Side-chain substitutions in a minibinder against a bacterial helicase

The target is a protein annotated as a helicase from Gammaproteobacteria, and the sequence used here may be just one domain of it.

Target sequence: MKFRFLLWMLGLLMSRASRSNPAFQQQLAGKALTFQLQTFDGKVARHFVVSDQRITSRAGTVAEPAFAICFKDAAFGFATLQAKNKQLAFMKGIQDQDIQIKGNPGLVIWFQGLMKYLKPRKKKV

The binder is a 70-residue minibinder with this starting sequence: SNRARIRRIARLVRRVLGYHPPLPVLLAILMAYMYLDDNWDSIDESAETQRDLKEMERILEKNLRALEAQ

Folding the sequences together gives this model.
């Protein structure tokens, strides 16, 4: 439940940042790909389409994403993406086989770097 | 100190990369590298940071030992 909502919120935040945050837009320059985040069983999944320095997302999986990050279950995926030290959380998850990475590993590193741009805006709305 | 520990972690990252590690290990090492890049100049001496750094060092040392045994 929480993980499905988090993935939906992540898609919304990325879409908004792709339209309004120049530093985030620079990270999307030259990228044309689809990636996805999911549980091992696929019961919670969302794919993200990057094109023309914009990101959109939909629930579910696609056949051949550029990369997929798979979490052993929804509770683990939620905890990992909410972790204060996400790099350590990913290191531990990969080491313990609670996270499986499929596809291009360089793009996974790129994705991890995007997460820092998604902090909530503190200023006037 | 936590400053001394991040220097040890940086040396461990280099040593593991020198073995051309398999993909799961490479990804874990690259996560450590990104942590170092993001935090090198801002590391504090809190107990929370110390626990994080100890765990990162442990994971890197375990992977290094496994690669050295091959």
């Amino acid at each position: 439940m929480k993980f499905r909502f988090l993935l939906w919120m992540l898609g919304l935040l990325m879409s908004r940042a792709s339209r309004s945050n120049p530093a985030f837009q620079q990270q999307l320059a030259g990228k044309a790909l689809t990636f996805q985040l999911q549980t091992f069983d696929g019961k919670v999944a969302r794919h993200f389409v990057v094109s023309d320095q914009r990101i959109t997302s939909r629930a579910g999986t696609v056949a051949e994403p550029a990369f997929a990050i798979c979490f052993k279950d929804a509770a683990f995926g939620f905890a990992t993406l909410q972790a204060k030290n996400k790099q350590l959380a990913f290191m531990k998850g990969i080491q313990d086989q609670d996270i499986q990475i499929k596809g291009n590993p360089g793009l996974v590193i790129w994705f991890q770097g995007l997460m820092k741009y998604l902090k909530p805006r503190k200023k006037k709305v | 100190s936590n400053r001394a520990r991040i220097r040890r972690i940086a040396r461990l990252v280099r040593r593991v990369l020198g073995y051309h590690p398999p993909l799961p290990v490479l990804l874990a090492i690259l996560m450590a590298y990104m942590y170092l890049d993001d935090n090198w100049d801002s590391i504090d001496e809190s107990a929370e940071t110390q626990r994080d750094l100890k765990e990162m060092e442990r994971i890197l040392e375990k992977n290094l030992r496994a690669l050295e045994a091959q």

The site on the target is mostly helical. Leu88, Phe90, Met91, Pro105 and Ile109, together with Ile101 on a strand, form a hydrophobic surface. The target's polar groups include Lys84 and Asn85 in a loop, and Gln87, Lys92, Gln95, Gln112 and Lys116 in helices. The binder meets this site with its second and third helices.

Each round makes one substitution in the running best and compares the variant with it. All structures and effects on binding described here come from computation, not measurement.

Round 1. A28T, in helix 2, likely makes a better binder than the starting design. Ala28 only grazes the target's Met91, whereas threonine rests against it. The somewhat larger side chain probably fills space that alanine leaves open. A28T is carried forward.

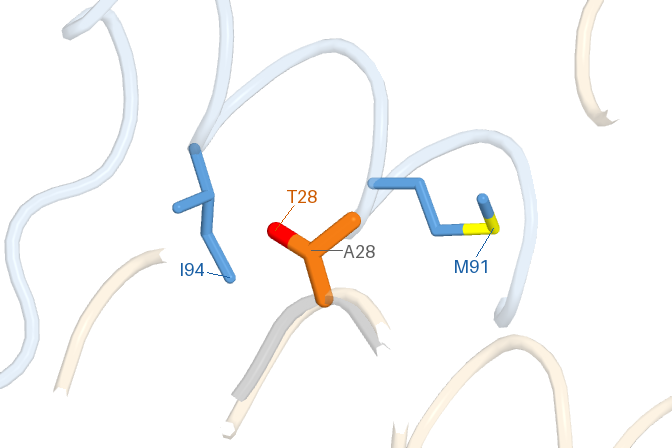
A28T beside target Met91 and Ile94, with the old side chain in gray, the new one in orange and target residues in blue. These views use one predicted model apiece and draw its polar contacts as dashes; the discussion ignores those that don't recur across predictions.

Round 2. Following M31F, the binder is predicted to bind the target more strongly. Met31, in helix 2, contacts the target's Gln87, Phe90, Met91 and Gln112. Phenylalanine keeps Gln87 and Phe90 and exchanges the others for Ile94 and Ile101. A broad, rigid ring plausibly fits this hydrophobic patch better than a flexible chain does. M31F is kept.

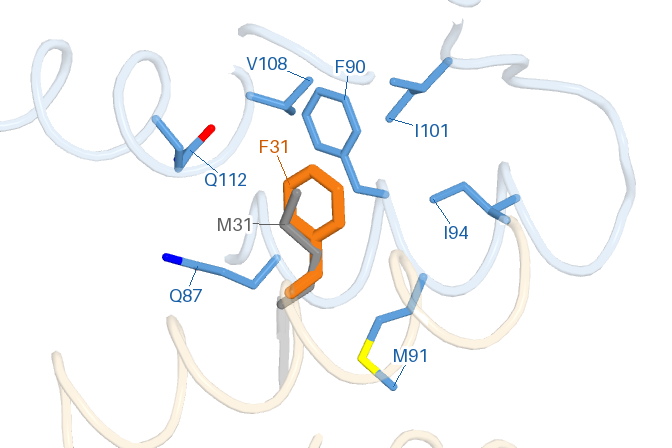
M31F among target Gln87, Phe90, Met91, Ile94, Ile101, Val108 and Gln112.

Round 3. As I read the prediction, M34Q is a gain for binding. Met34, in helix 2, lies against the target's Ile109 and Gln112. Glutamine retains the Ile109 contact and forms hydrogen bonds to the target's Gln87 and the backbone of Ile109, which suggests that this spot rewards a polar group. Nearby, binder Thr28 reaches target Ile94, and binder Phe31 trades target Ile101 for Ile109. M34Q joins the running best.

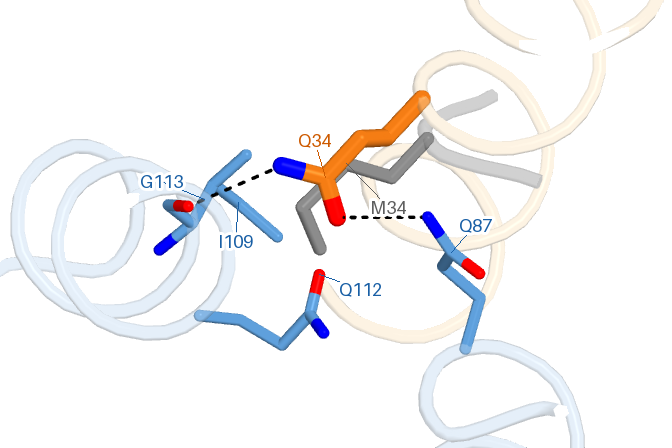
M34Q with target Gln87, Ile109, Gln112 and Gly113.

Round 4. The predicted affinity for L30I shows a large decline from the running best. Both isomers touch the target's Ile109 from helix 2, but their neighbors suffer: binder Leu27 loses target Val108, binder Phe31 loses target Ile109, and binder Gln34 loses its hydrogen bond to target Gln87. Isoleucine branches closer to the backbone, which may disturb how the helix sits. Leu30 stays.

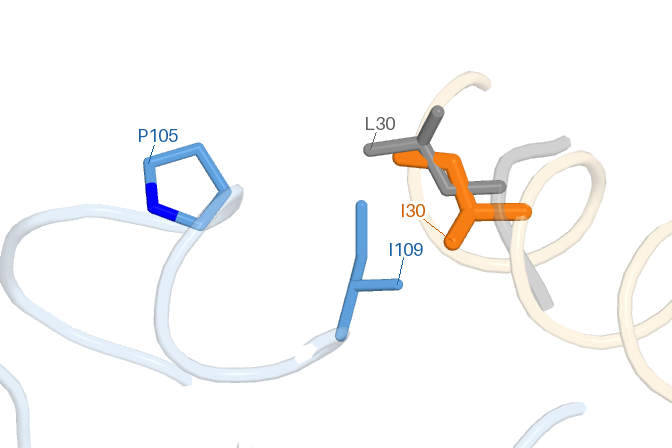
L30I with target Pro105 and Ile109.

Round 5. L27F seems to diminish the modelled affinity. Leu27, in helix 2, nestles among the target's Ile94, Ile101, Pro105 and Val108, and phenylalanine keeps all but Ile94. Binder Phe31 regains target Ile101, but binder Leu23 and Thr28 lose contacts, and binder Gln34 loses its hydrogen bond to target Gln87. The ring may be too bulky to fit without displacing its neighbors. Leu27 is retained.

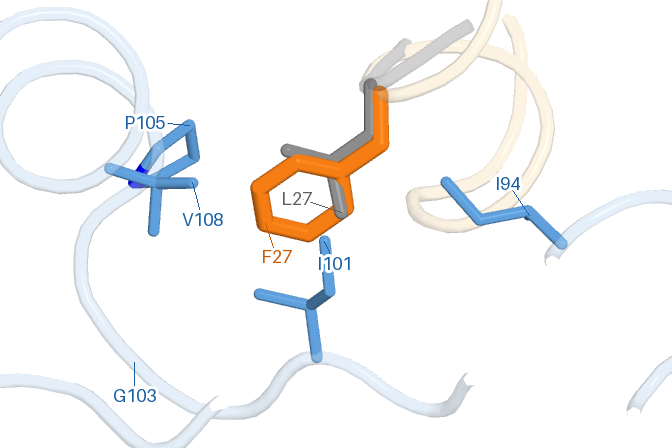
L27F among target Ile94, Ile101, Gly103, Pro105 and Val108.

Round 6. With Q50R, the binder is likely on par with the running best. Neither glutamine nor arginine at this helix 3 position makes lasting contact with the target, so the added charge presumably has no partner to act on. The substitution is not kept.

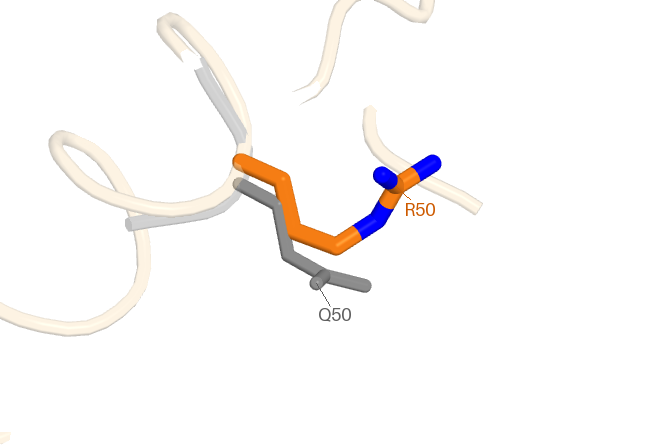
Q50R, with no target residue near enough to draw.

Round 7. Following D52L, the binder is expected to bind far more weakly. Asp52, in helix 3, forms a hydrogen bond with the target's Asn85 and touches Leu88. Leucine touches both, but its side chain cannot form the bond. The likely cost is that a polar loop residue now faces hydrocarbon in place of a bonding partner. Asp52 stays.

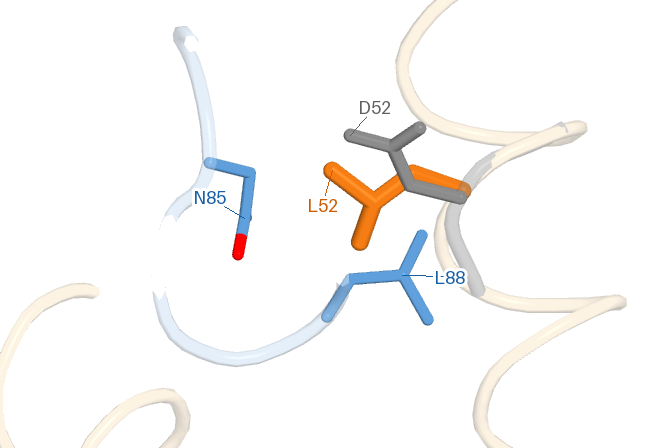
D52L with target Asn85 and Leu88.

Round 8. I take Y33K to be a predicted gain for binding. Neither tyrosine nor lysine at this helix 2 position engages the target steadily. Elsewhere, binder Leu26 gains contact with target Pro105, while binder Thr28 loses target Ile94. The effect may be indirect, and these contacts do not clearly explain it. Y33K is carried forward.

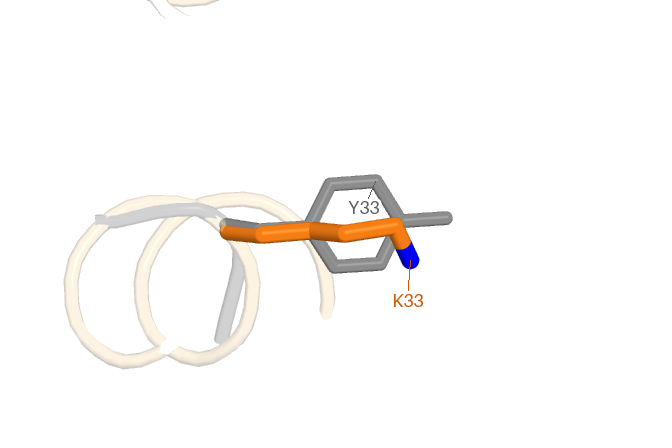
Y33K, with no target residue close enough to appear.

Round 9. For Q34L, the computed affinity falls below that of the running best. Binder Gln34 now forms hydrogen bonds to the target's Gln87, Gln112 and Ile109 backbone. Leucine leans on Ile109 and Gln112 but gives up these bonds. Binder Leu26 also loses target Pro105, and binder Phe31 trades target Val108 and Ile109 for Ile101. As the comparison with methionine suggests, nonpolar contact here seems a poor replacement for hydrogen bonding. Gln34 remains.

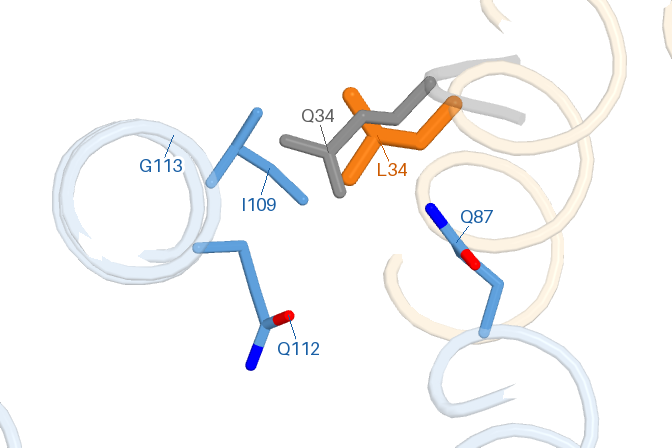
Q34L with target Gln87, Ile109, Gln112 and Gly113.

Round 10. D38E seems to leave the predicted affinity intact. From helix 2, either acid forms a hydrogen bond to the target's Gln87 and a salt bridge with its Lys116. These flexible partners can probably accommodate the extra methylene group. The running best keeps Asp38.

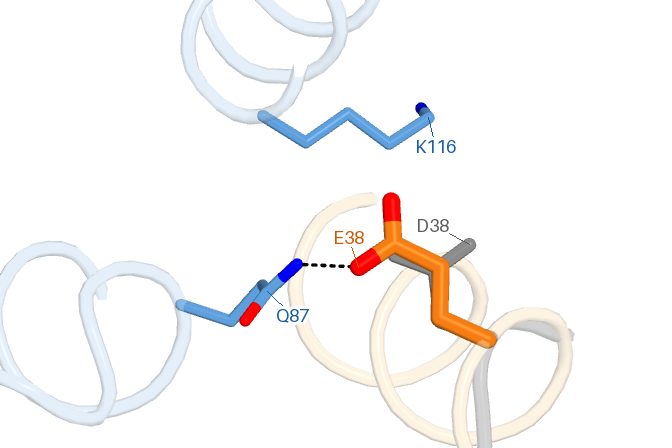
D38E with target Gln87 and Lys116.

Round 11. L23F gives a binder that is likely level with the running best. Both side chains meet the target's Pro105 from helix 2, and the larger ring finds no new partner. Binder Leu27 gains target Ile94 as binder Leu26 loses target Pro105, changes that may offset each other. Leu23 stays.

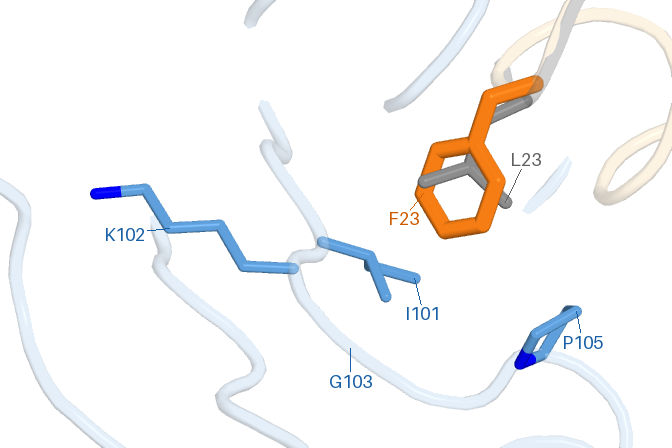
L23F near target Ile101, Lys102, Gly103 and Pro105.

Round 12. Following E55F, the binder is predicted to bind about as strongly as before. Glu55, in helix 3, lies along the target's Leu88 and Lys92, and phenylalanine does likewise, though binder Ile59 loses target Gln95. The contact at position 55 may depend more on the side chain's carbon atoms than on its charge. E55F is set aside.

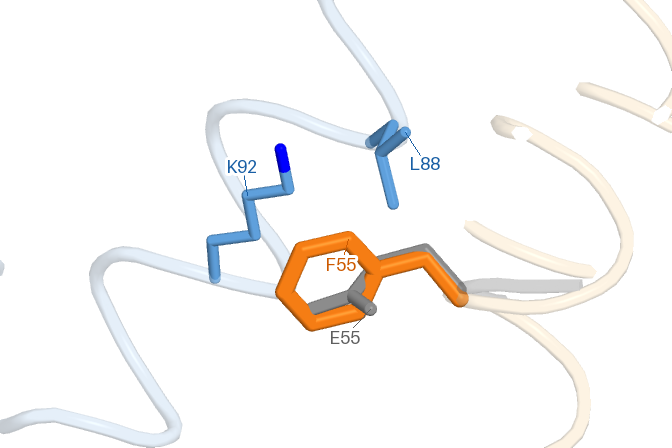
E55F with target Leu88 and Lys92.

Round 13. On my reading, E55R is a non-event for modelled binding. Arginine preserves the contacts with the target's Leu88 and Lys92, while bringing a positive charge close to that lysine. An acid, an aromatic ring and a base all fare alike here, perhaps because water screens the charges. Glu55 is retained.

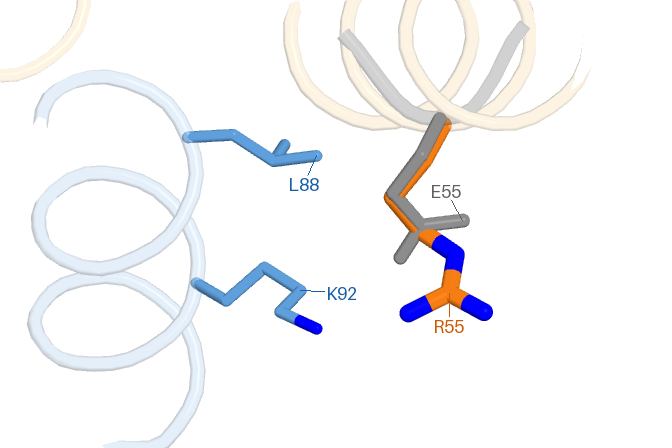
E55R with target Leu88 and Lys92.

Round 14. The predicted affinity for T28N shows no real departure from the running best. Asparagine keeps the contact with target Met91 and adds a hydrogen bond to target Gln95, while binder Leu27 gains target Ile94. A new hydrogen bond need not help, since it may only repay the bonds to water lost in forming it. Thr28 stays.

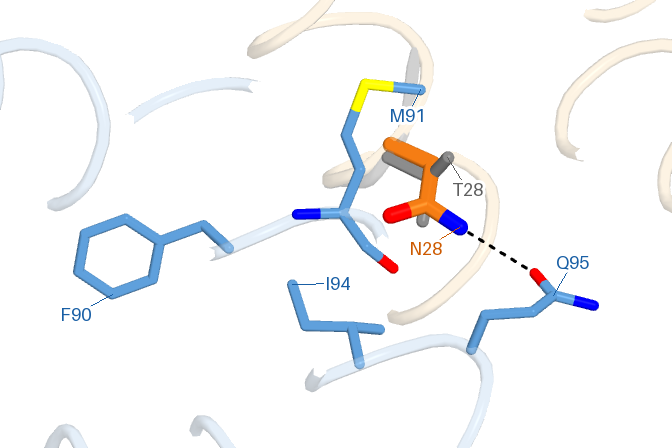
T28N near target Phe90, Met91, Ile94 and Gln95.

Round 15. K62N appears to leave the computed affinity unchanged. Lys62, in helix 3, only brushes the target's Gln95, and the shorter asparagine makes no persistent contact. There is probably little to lose at this margin of the interface. The substitution is not adopted.

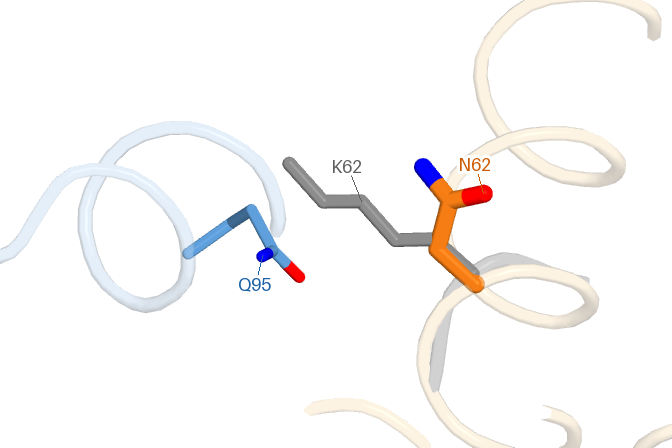
K62N with target Gln95.

Round 16. With Q34D, predicted binding is on par with the running best. Aspartate loses the hydrogen bonds to the target's Gln112 and Ile109 backbone, but keeps the one to Gln87 and adds a salt bridge with Lys116. Binder Thr28 also regains target Ile94. The new contacts may compensate for the old, and the bond to Gln87 is what both polar residues offer that methionine and leucine lack. Gln34 stays.

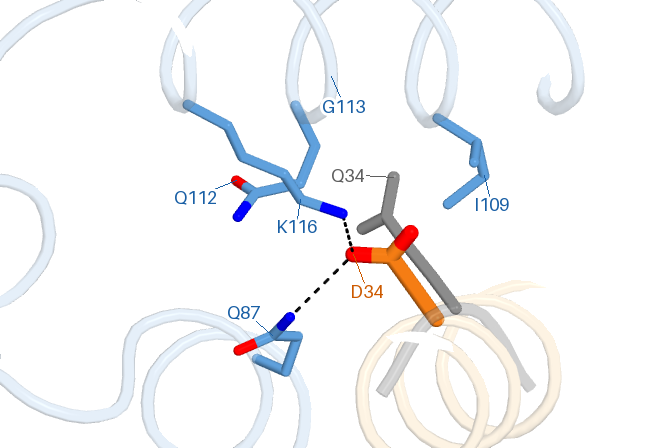
Q34D with target Gln87, Ile109, Gln112, Gly113 and Lys116.

Round 17. Following D52E, the binder is expected to hold the target about as tightly as before. Glutamate, like aspartate, forms a hydrogen bond to the target's Asn85 and sits against Asn85 and Leu88. Set beside D52L, this suggests that the acidic, hydrogen-bonding group matters more than the exact length. Asp52 is retained.

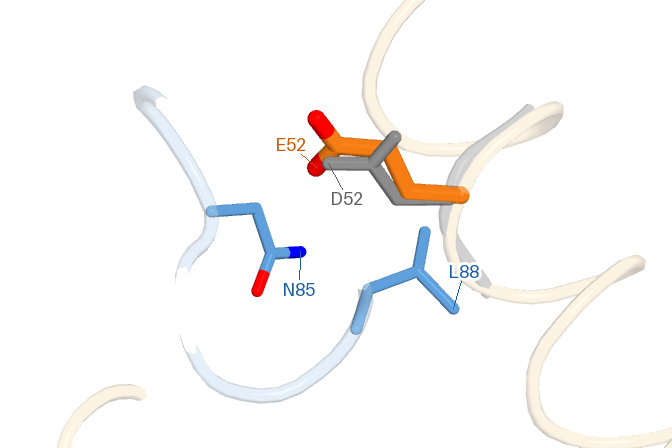
D52E with target Asn85 and Leu88.

Round 18. As I see it, E48S is neutral for predicted binding. Glu48, in helix 3, forms a salt bridge with the target's Lys84, whereas serine has no stable partner. Binder Leu26 also loses target Pro105. An ion pair with a loop lysine may be too exposed or mobile to contribute much. Glu48 stays.

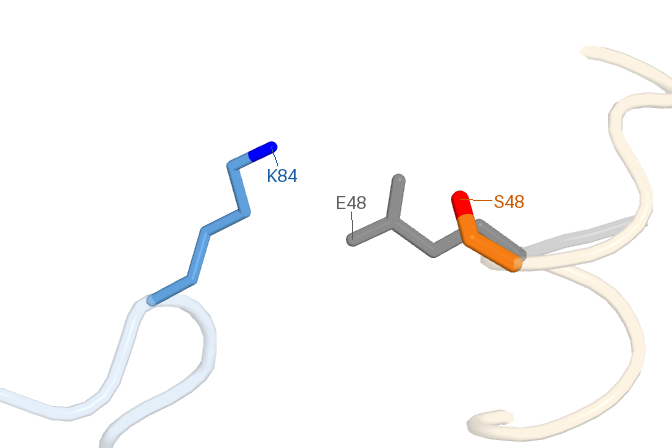
E48S with target Lys84.

Round 19. For N63E, the modelled affinity stays near that of the running best. Asn63, in helix 3, forms a hydrogen bond with the target's Gln95, which glutamate hardly reaches. Together with T28N, this suggests that hydrogen bonds to Gln95 count for little. Asn63 remains.

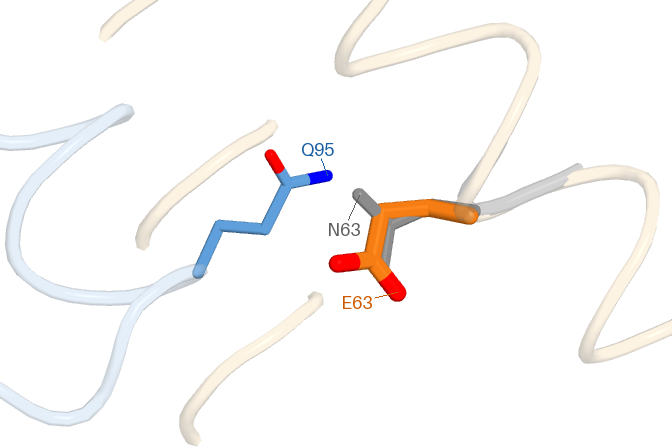
N63E with target Gln95.

The best design overall is the one from round 8, carrying A28T, M31F, Y33K and M34Q. It is predicted to bind far better than the start, and its interface is modelled with confidence.

Final sequence: SNRARIRRIARLVRRVLGYHPPLPVLLTILFAKQYLDDNWDSIDESAETQRDLKEMERILEKNLRALEAQ

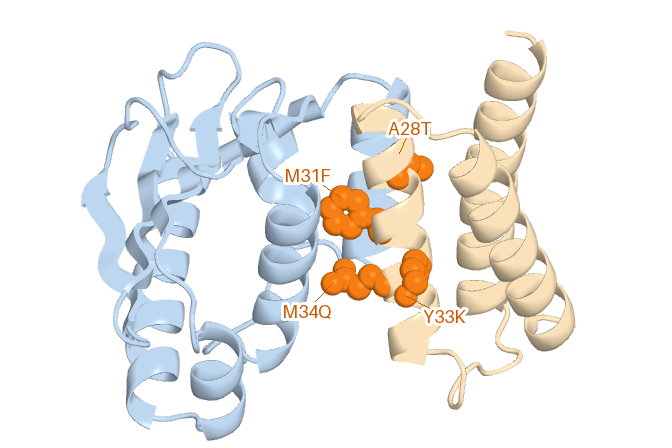
The whole final complex, with the target in pale blue, the binder in pale orange and the side chains that differ from the start as orange spheres.

The predictions favor a closely fitted hydrophobic face on binder helix 2. Phe31 supplies an aromatic ring for the target's Phe90, Ile94, Val108 and Ile109, with leucines at binder positions 27 and 30 alongside. Position 28 does well with threonine or asparagine against target Met91. Lysine is favored over tyrosine at binder position 33, for unclear reasons. On helix 3, binder Met56, Ile59 and Leu60 also cover target Met91, though no round tests them.

The predictions also favor specific polar partners: glutamine or aspartate at binder position 34 for target Gln87, and either acid at 52 for target Asn85. Either acid serves at binder position 38, opposite target Lys116, while positions 23, 48, 50, 55, 62 and 63 tolerate the substitutions tried. The changes to avoid in the binder are a bulky ring at 27, isoleucine's early branch at 30, and hydrophobic side chains in place of the hydrogen-bonding groups at 34 and 52.